Interviewer: What is the starting design, and how does it sit on its target?

Target, a DUF5615 domain-containing protein from Candidatus Woykebacteria: MKFFADENIYKETVDFLREKGFKVNTVGEVGLSSAEDEEVVKYSANNKLILLTLDRRLPDIRFLPKEHSGIIVLRIRPASGEVINKTLLEFIQSNENLDFSNKLIILETNRVRIRST

Starting minibinder, 93 residues: GLSSTLLQIPFKVNGRRIEYFIEVDDDEDIKEVIKEFVKKYLKQQGIDVKKLKIEVEQISEDKYVTKVGGINIVFVVQIANEEDFFSDEEEEQ

This is the structural model for those sequences.
């Protein structure tokens, strides 16, 4: 799994995923700081990366590209690094065989909602 | 399709709710879509679906009871809207 972390994703979470062996690119590292949501989503799709974001407005299906490698919207409460990292890792490990292609996923502490786009 | 129905299909894995939201076109049979999706999901979980009997019965205008014989799973599939997909967890409390 290769991730693309939106600007709002904690550095602690990026570091945690990398320590677990996942490839994570960030918006800052690819020169897309302050880019529009559409450009961030397009980059993740074009580079076959799973987008990690906190942005509730990105899930609007009208703004999503026809083809993408998956979008995970984090709505984890409490929004501490510890809870976020644990919830995210448990989700990833429980869904190693999930095809993330064209999936919009809302990840909460105790619930996951999944739809195709 | 301009005309479609959104289904909310609930599963539970390792104590966590996993809800799939599936669009059904107006020319598709909702009961058959539910059956096929449940078979696909169970197969992906490593469950042999060849001998499972999946029964779907509409119990109200917006609800379908789904029973998976052989593994004793019963759940309710609901007709949903876009707000059900985007709503926060705390709205259920």
């Amino acid at each position: 799994m290769k991730f693309f972390a939106d600007e709002n994703i904690y550095k602690e979470t990026v570091d945690f995923l990398r320590e677990k062996g996942f490839k994570v690119n960030t918006v800052g590292e690819v020169g897309l700081s302050s880019a529009e949501d559409e450009e961030v989503v397009k980059y993740s799709a074009n580079n076959k990366l799973i987008l990690l974001t906190l942005d509730r407005r990105l899930p609007d299906i009208r703004f999503l590209p026809k083809e993408h490698s998956g979008i995970i919207v984090l709505r984890i409460r409490p929004a501490s690094g510890e809870v976020i990292n644990k919830t995210l890792l448990e989700f990833i490990q429980s869904n190693e065989n999930l095809d993330f292609s064209n999936k919009l996923i809302i990840l909460e502490t105790n619930r996951v909602r999944i739809r195709s786009t | 399709g301009l005309s479609s129905t959104l289904l909310q299909i609930p599963f539970k894995v390792n104590g966590r709710r996993i809800e799939y939201f599936i669009e059904v076109d107006d020319d598709e049979d909702i009961k058959e879509v539910i059956k096929e999706f449940v078979k696909k999901y169970l197969k992906q979980q490593g469950i042999d679906v060849k001998k499972l009997k999946i029964e779907v019965e509409q119990i109200s205008e917006d609800k379908y009871v789904t029973k998976v014989g052989g593994i004793n799973i019963v759940f309710v599939v609901q007709i949903a809207n876009e707000e059900d997909f985007f709503s926060d967890e705390e709205e259920e409390q």

Designer: Every structure and outcome here is computed, and nothing is measured in an assay. The binder's second strand pairs with the target's last strand, hydrogen bonding along the backbone from N110 to I114. Its second helix lays F85 against the target's L104 and I106, and its acidic tail reaches the target's R56, R75, R77 and R111.

Interviewer: The first step changes the binder's R16 to isoleucine. What does R16I do?

Designer: It comes out ahead in the prediction and becomes the current lead. The arginine forms a salt bridge with the target's E90 and lies against N110, R111 and V112, whereas isoleucine touches only N110. Shedding a positive charge beside the target's R111 may outweigh those losses.

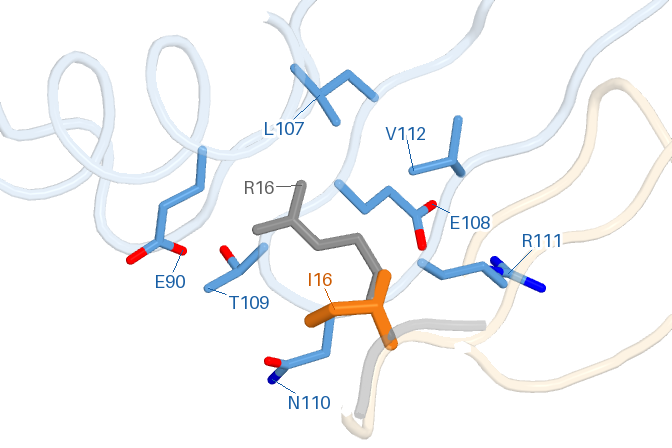
R16I near the target's E90 and N110 to V112, with the old side chain gray, the new one orange and target residues blue. Throughout, dashed lines are the polar contacts of just the one model drawn; a bond that most other predictions lack is treated as absent in the text.

Interviewer: What about E89K, in the tail?

Designer: Predicted binding is unchanged, so the current lead stays. E89 has no steady partner in that design. Lysine bonds to the target's R111 through the backbone, which makes no use of its charge.

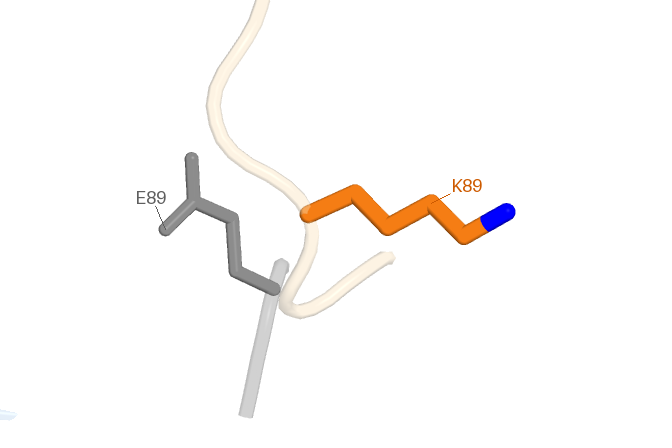
E89K, with no target residue close enough to be drawn.

Interviewer: And F21M, on the pairing strand?

Designer: It ranks worse and is dropped. Methionine keeps the backbone bond to the target's I114 and the contact with R115, but loses R113. The binder's F86, S87 and D88 also lose polar contacts. A flat ring probably supports that arginine better than a flexible chain does.

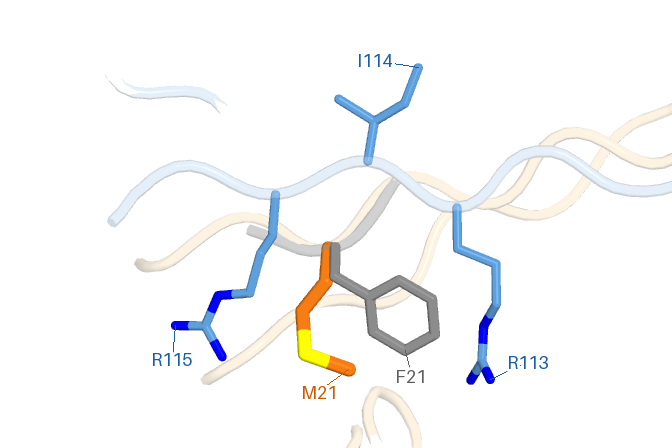
F21M beside the target's R113, I114 and R115.

Interviewer: How does the binder's E90R fare?

Designer: It is predicted to be neutral. The glutamate only grazes the target's R77, and arginine finds no lasting partner, so there seems little to lose.

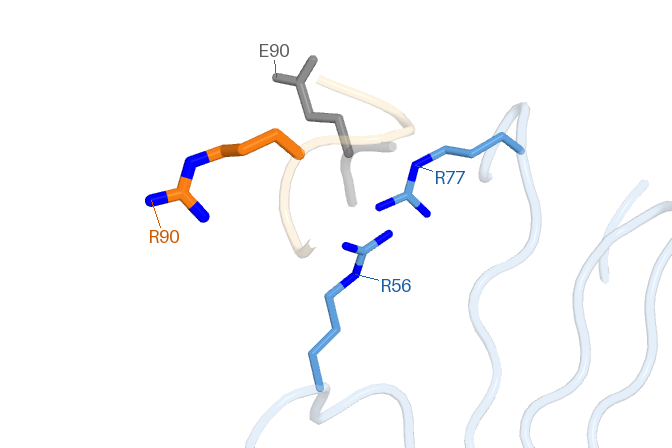
E90R near the target's R56 and R77.

Interviewer: Suppose F21Y and E23K come together?

Designer: The pair ranks about level with the current lead. Tyrosine keeps the ring against the target's R113, though not R115, and lysine gives up E23's salt bridge to R115. This fits the idea that ring contact with R113 matters more.

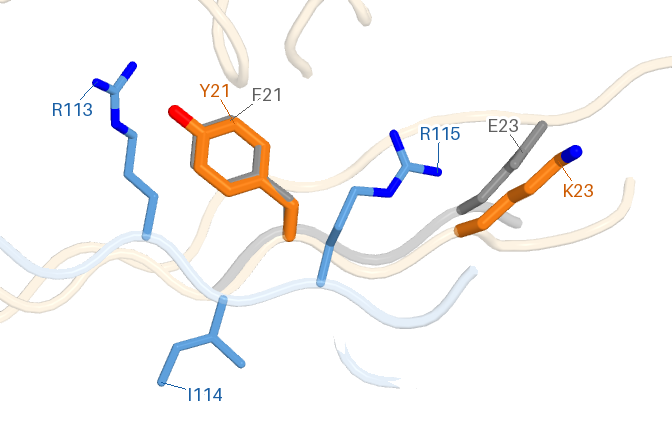
F21Y and E23K beside the target's R113 to R115.

Interviewer: What happens with E19M and E90Y?

Designer: They come out far behind in the prediction. Methionine keeps the backbone bonds to the target's V112 and I114, but loses E19's packing on R111 and R113 and its salt bridge to R111. Tyrosine settles against the target's R77, and the binder's I16 leaves N110. Losing the acid between those arginines is a plausible cause, but neither change is isolated.

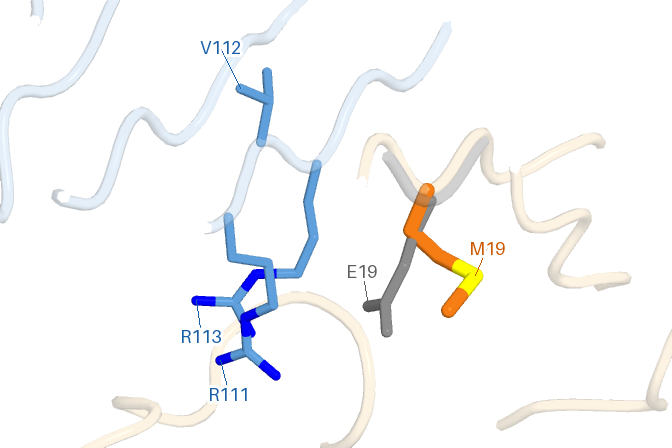
E19M beside the target's R111, V112 and R113.

Interviewer: What does E23L do?

Designer: Predicted binding stays much the same. The salt bridge to the target's R115 goes, as does the contact between the binder's F21 and R115, and leucine finds no partner. That bridge looks dispensable.

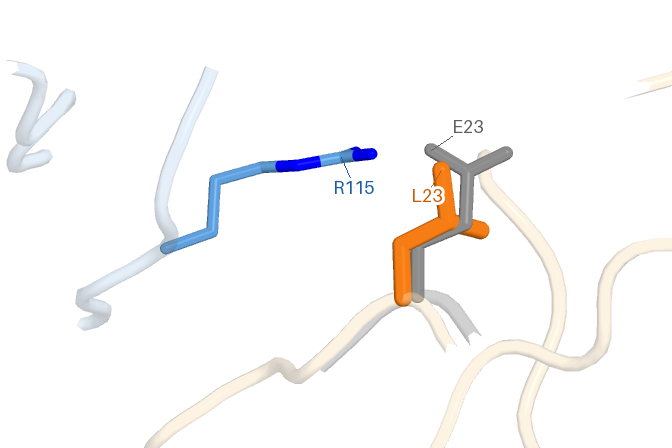
E23L near the target's R115.

Interviewer: And F85E, in the second helix?

Designer: It is predicted to destabilize the complex. Phenylalanine nestles among the target's L104, I106, R113 and R115, while glutamate merely brushes R113. The binder's F86 takes over some of that packing but loses its bond to R75, and salt bridges from the binder's E82 and D88 break. This patch appears to need a hydrophobic group despite the surrounding positive charge.

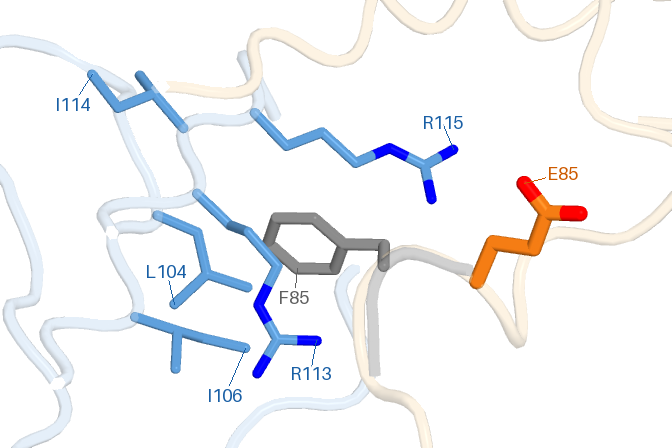
F85E among the target's L104, I106 and R113 to R115.

Interviewer: How about I16V?

Designer: It makes no real difference to the prediction. The shorter valine only skims the target's N110 and R111, and the binder's D88 loses its bridge to R75. Either uncharged, branched residue seems to serve.

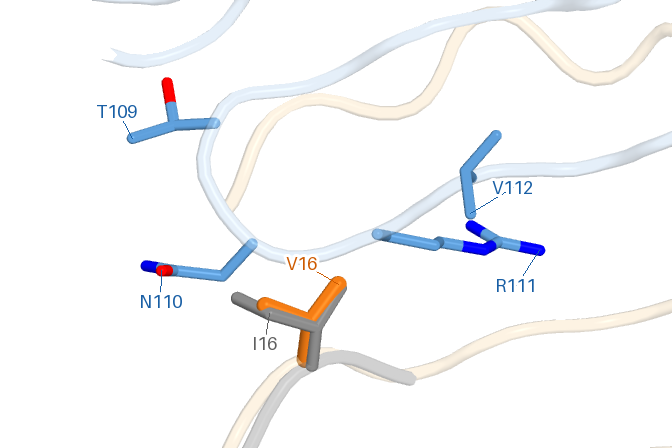
I16V beside the target's T109 to V112.

Interviewer: What comes of F86H?

Designer: The change is predicted to be neutral. The ring trades the target's I61 for P59, and the backbone bond to R75 survives. A more polar ring is evidently tolerated here.

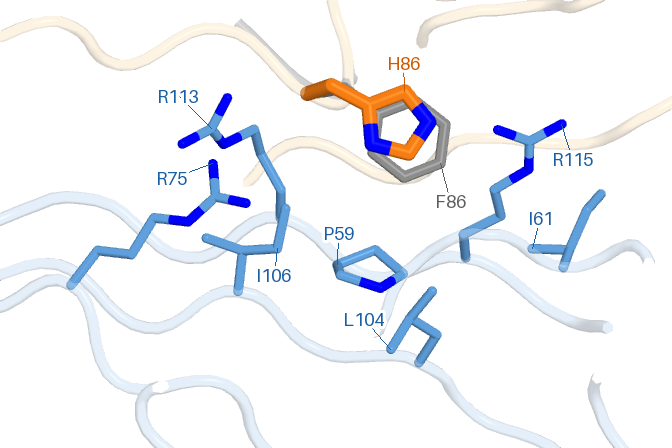
F86H near the target's P59, I61, R75 and L104.

Interviewer: And E19K with F85D?

Designer: Predicted binding is sharply reduced, and the pose shifts. Lysine retains the strand pairing but loses the side-chain contacts with the target's R111 and R113. Aspartate abandons L104, I106 and R115, and the binder's F86 again moves in. F85E suggests that losing the ring is part of the cost, and a positive charge between arginines may add to it.

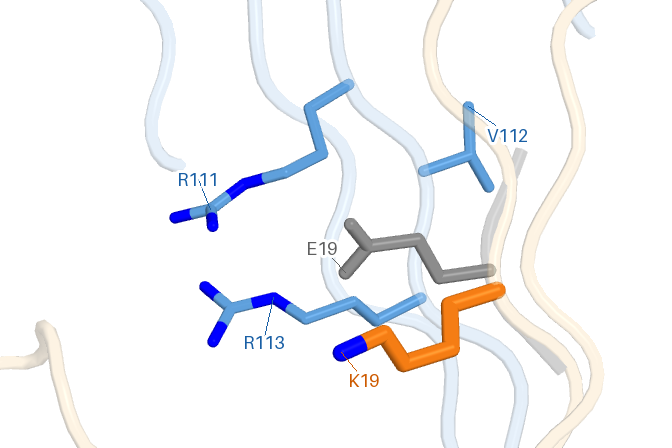
E19K beside the target's R111, V112 and R113.

Interviewer: Where does E23R land?

Designer: It ranks alongside the current lead. A salt bridge with the target's R115 becomes a close approach of like charges, yet the prediction hardly moves.

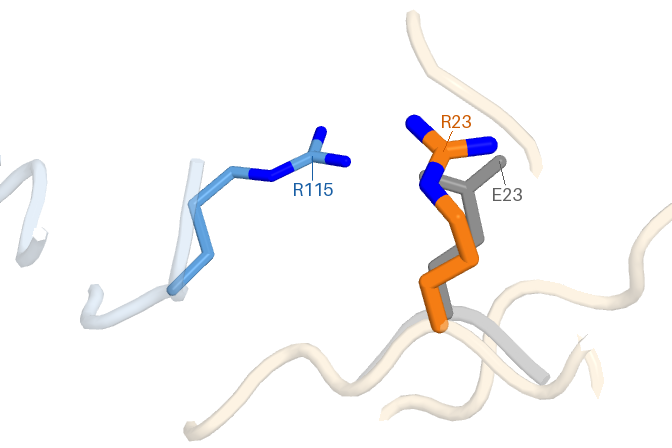
E23R near the target's R115.

Interviewer: What about R17E with E19G?

Designer: Together they leave predicted binding unchanged. The binder's position 17 still bonds to the target's N110 and V112 and rests on R111. Glycine keeps the backbone pairing but loses all of E19's side-chain contacts, so that glutamate is not always required. The new acid at 17 might compensate, although it forms no salt bridge.

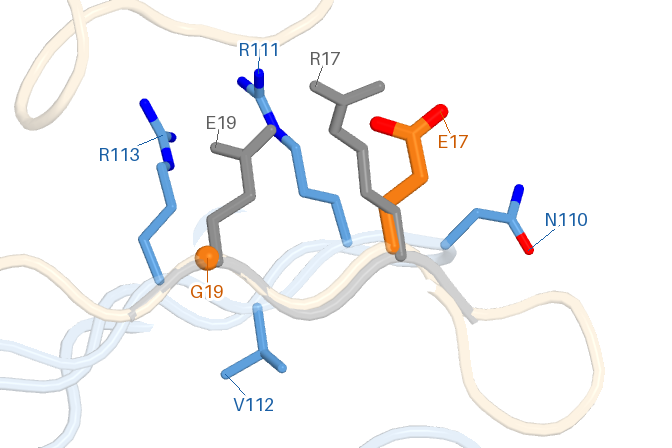
R17E and E19G along the target's N110 to R113.

Interviewer: And R17N with E91D?

Designer: These are predicted to be neutral. Asparagine preserves the backbone bonds and the contact with the target's R111, while neither acid at binder position 91 has a steady partner. The binder's E19 switches its salt bridge from R111 to R113.

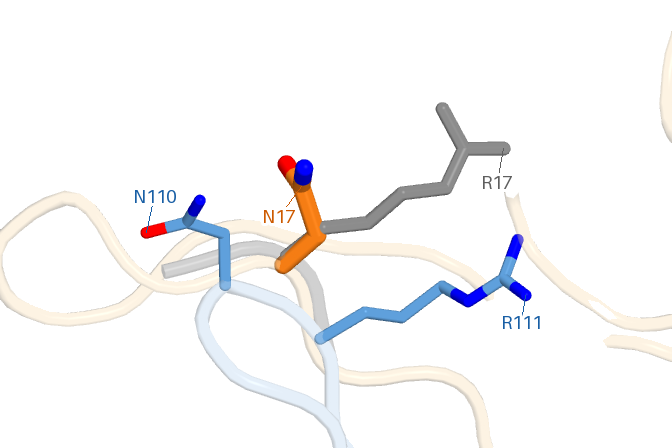
R17N beside the target's N110 and R111.

Interviewer: How do P10A and E90V fare?

Designer: Predicted binding is improved, and this design becomes the current lead. Position 10, in the binder's first strand, has no steady target contact either way. Valine grazes the target's R111 where glutamate grazed R77, and the binder's E89 gains a backbone bond to R111. The binder's D88 no longer sits close to the like charge of E108, but that also happens in neutral steps. Alanine may suit a strand better than proline, though the contacts do not settle which change helps.

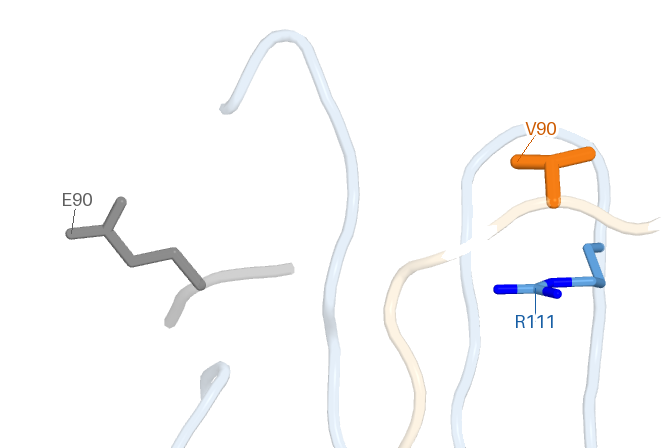
E90V near the target's R111, with the old binder laid onto the new pose.

Interviewer: What does F86Y do?

Designer: It comes out even in the prediction. The ring's contact moves from the target's L104 to L58, and the backbone bond to R75 holds, as it does with histidine.

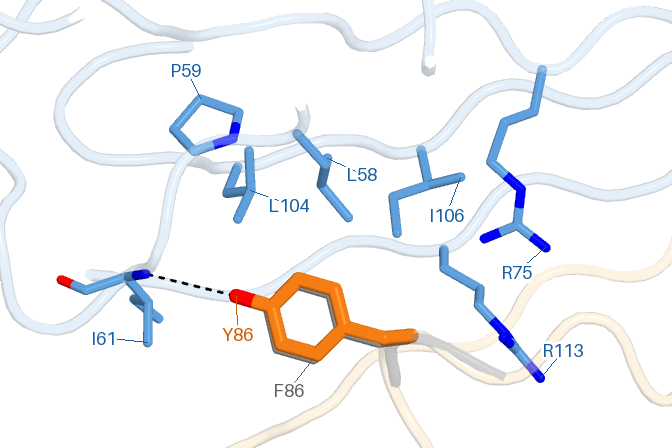
F86Y near the target's L58, R75 and L104.

Interviewer: And I18V?

Designer: Predicted binding is unchanged. Both side chains rest on the target's V112, so the extra carbon seems unnecessary.

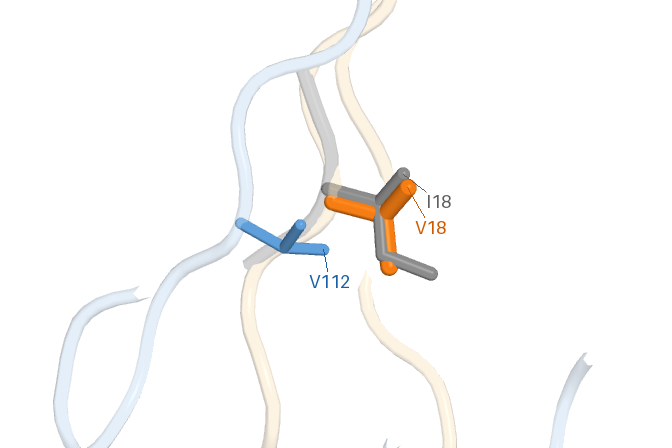
I18V against the target's V112.

Interviewer: Which design is best overall?

Designer: The one carrying P10A, R16I and E90V. It ranks far better than the start, and its interface is predicted with confidence.

Its sequence is: GLSSTLLQIAFKVNGIRIEYFIEVDDDEDIKEVIKEFVKKYLKQQGIDVKKLKIEVEQISEDKYVTKVGGINIVFVVQIANEEDFFSDEVEEQ

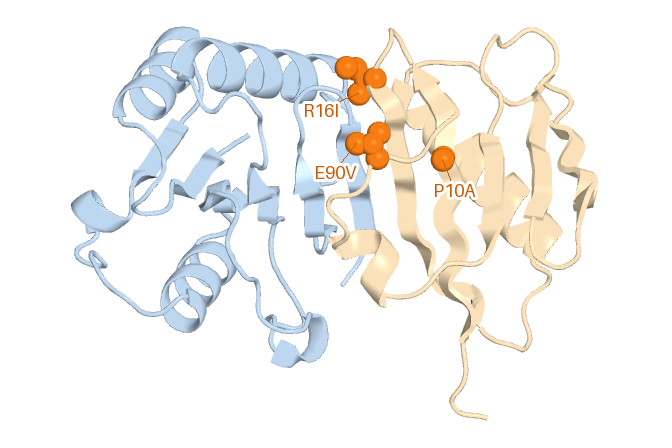
The final complex, with the target pale blue, the binder pale orange and side chains that differ from the start as orange spheres.

Interviewer: So what does this target want from a binder?

Designer: The predictions favor backbone pairing between binder positions 17 to 21 and the target's N110 to I114, supported by aromatic side chains. One belongs at binder position 21, against the target's R113, and another at 85, over L104 and I106. Methionine at 21 and acids at 85 are best avoided.

They also favor isoleucine or valine over arginine at binder position 16, and alanine at 10 together with valine at 90. Glutamate is the safest choice at 19, between the target's R111 and R113. Methionine and lysine there appear in the largest predicted losses, though always with a second change, while glycine is tolerated alongside R17E.

Binder positions 17, 18, 23, 86 and 89 accept the alternatives tried. Although the target's surface is rich in arginine, the predictions do not reward every acid placed near it, and they favor keeping the rings that pack against it.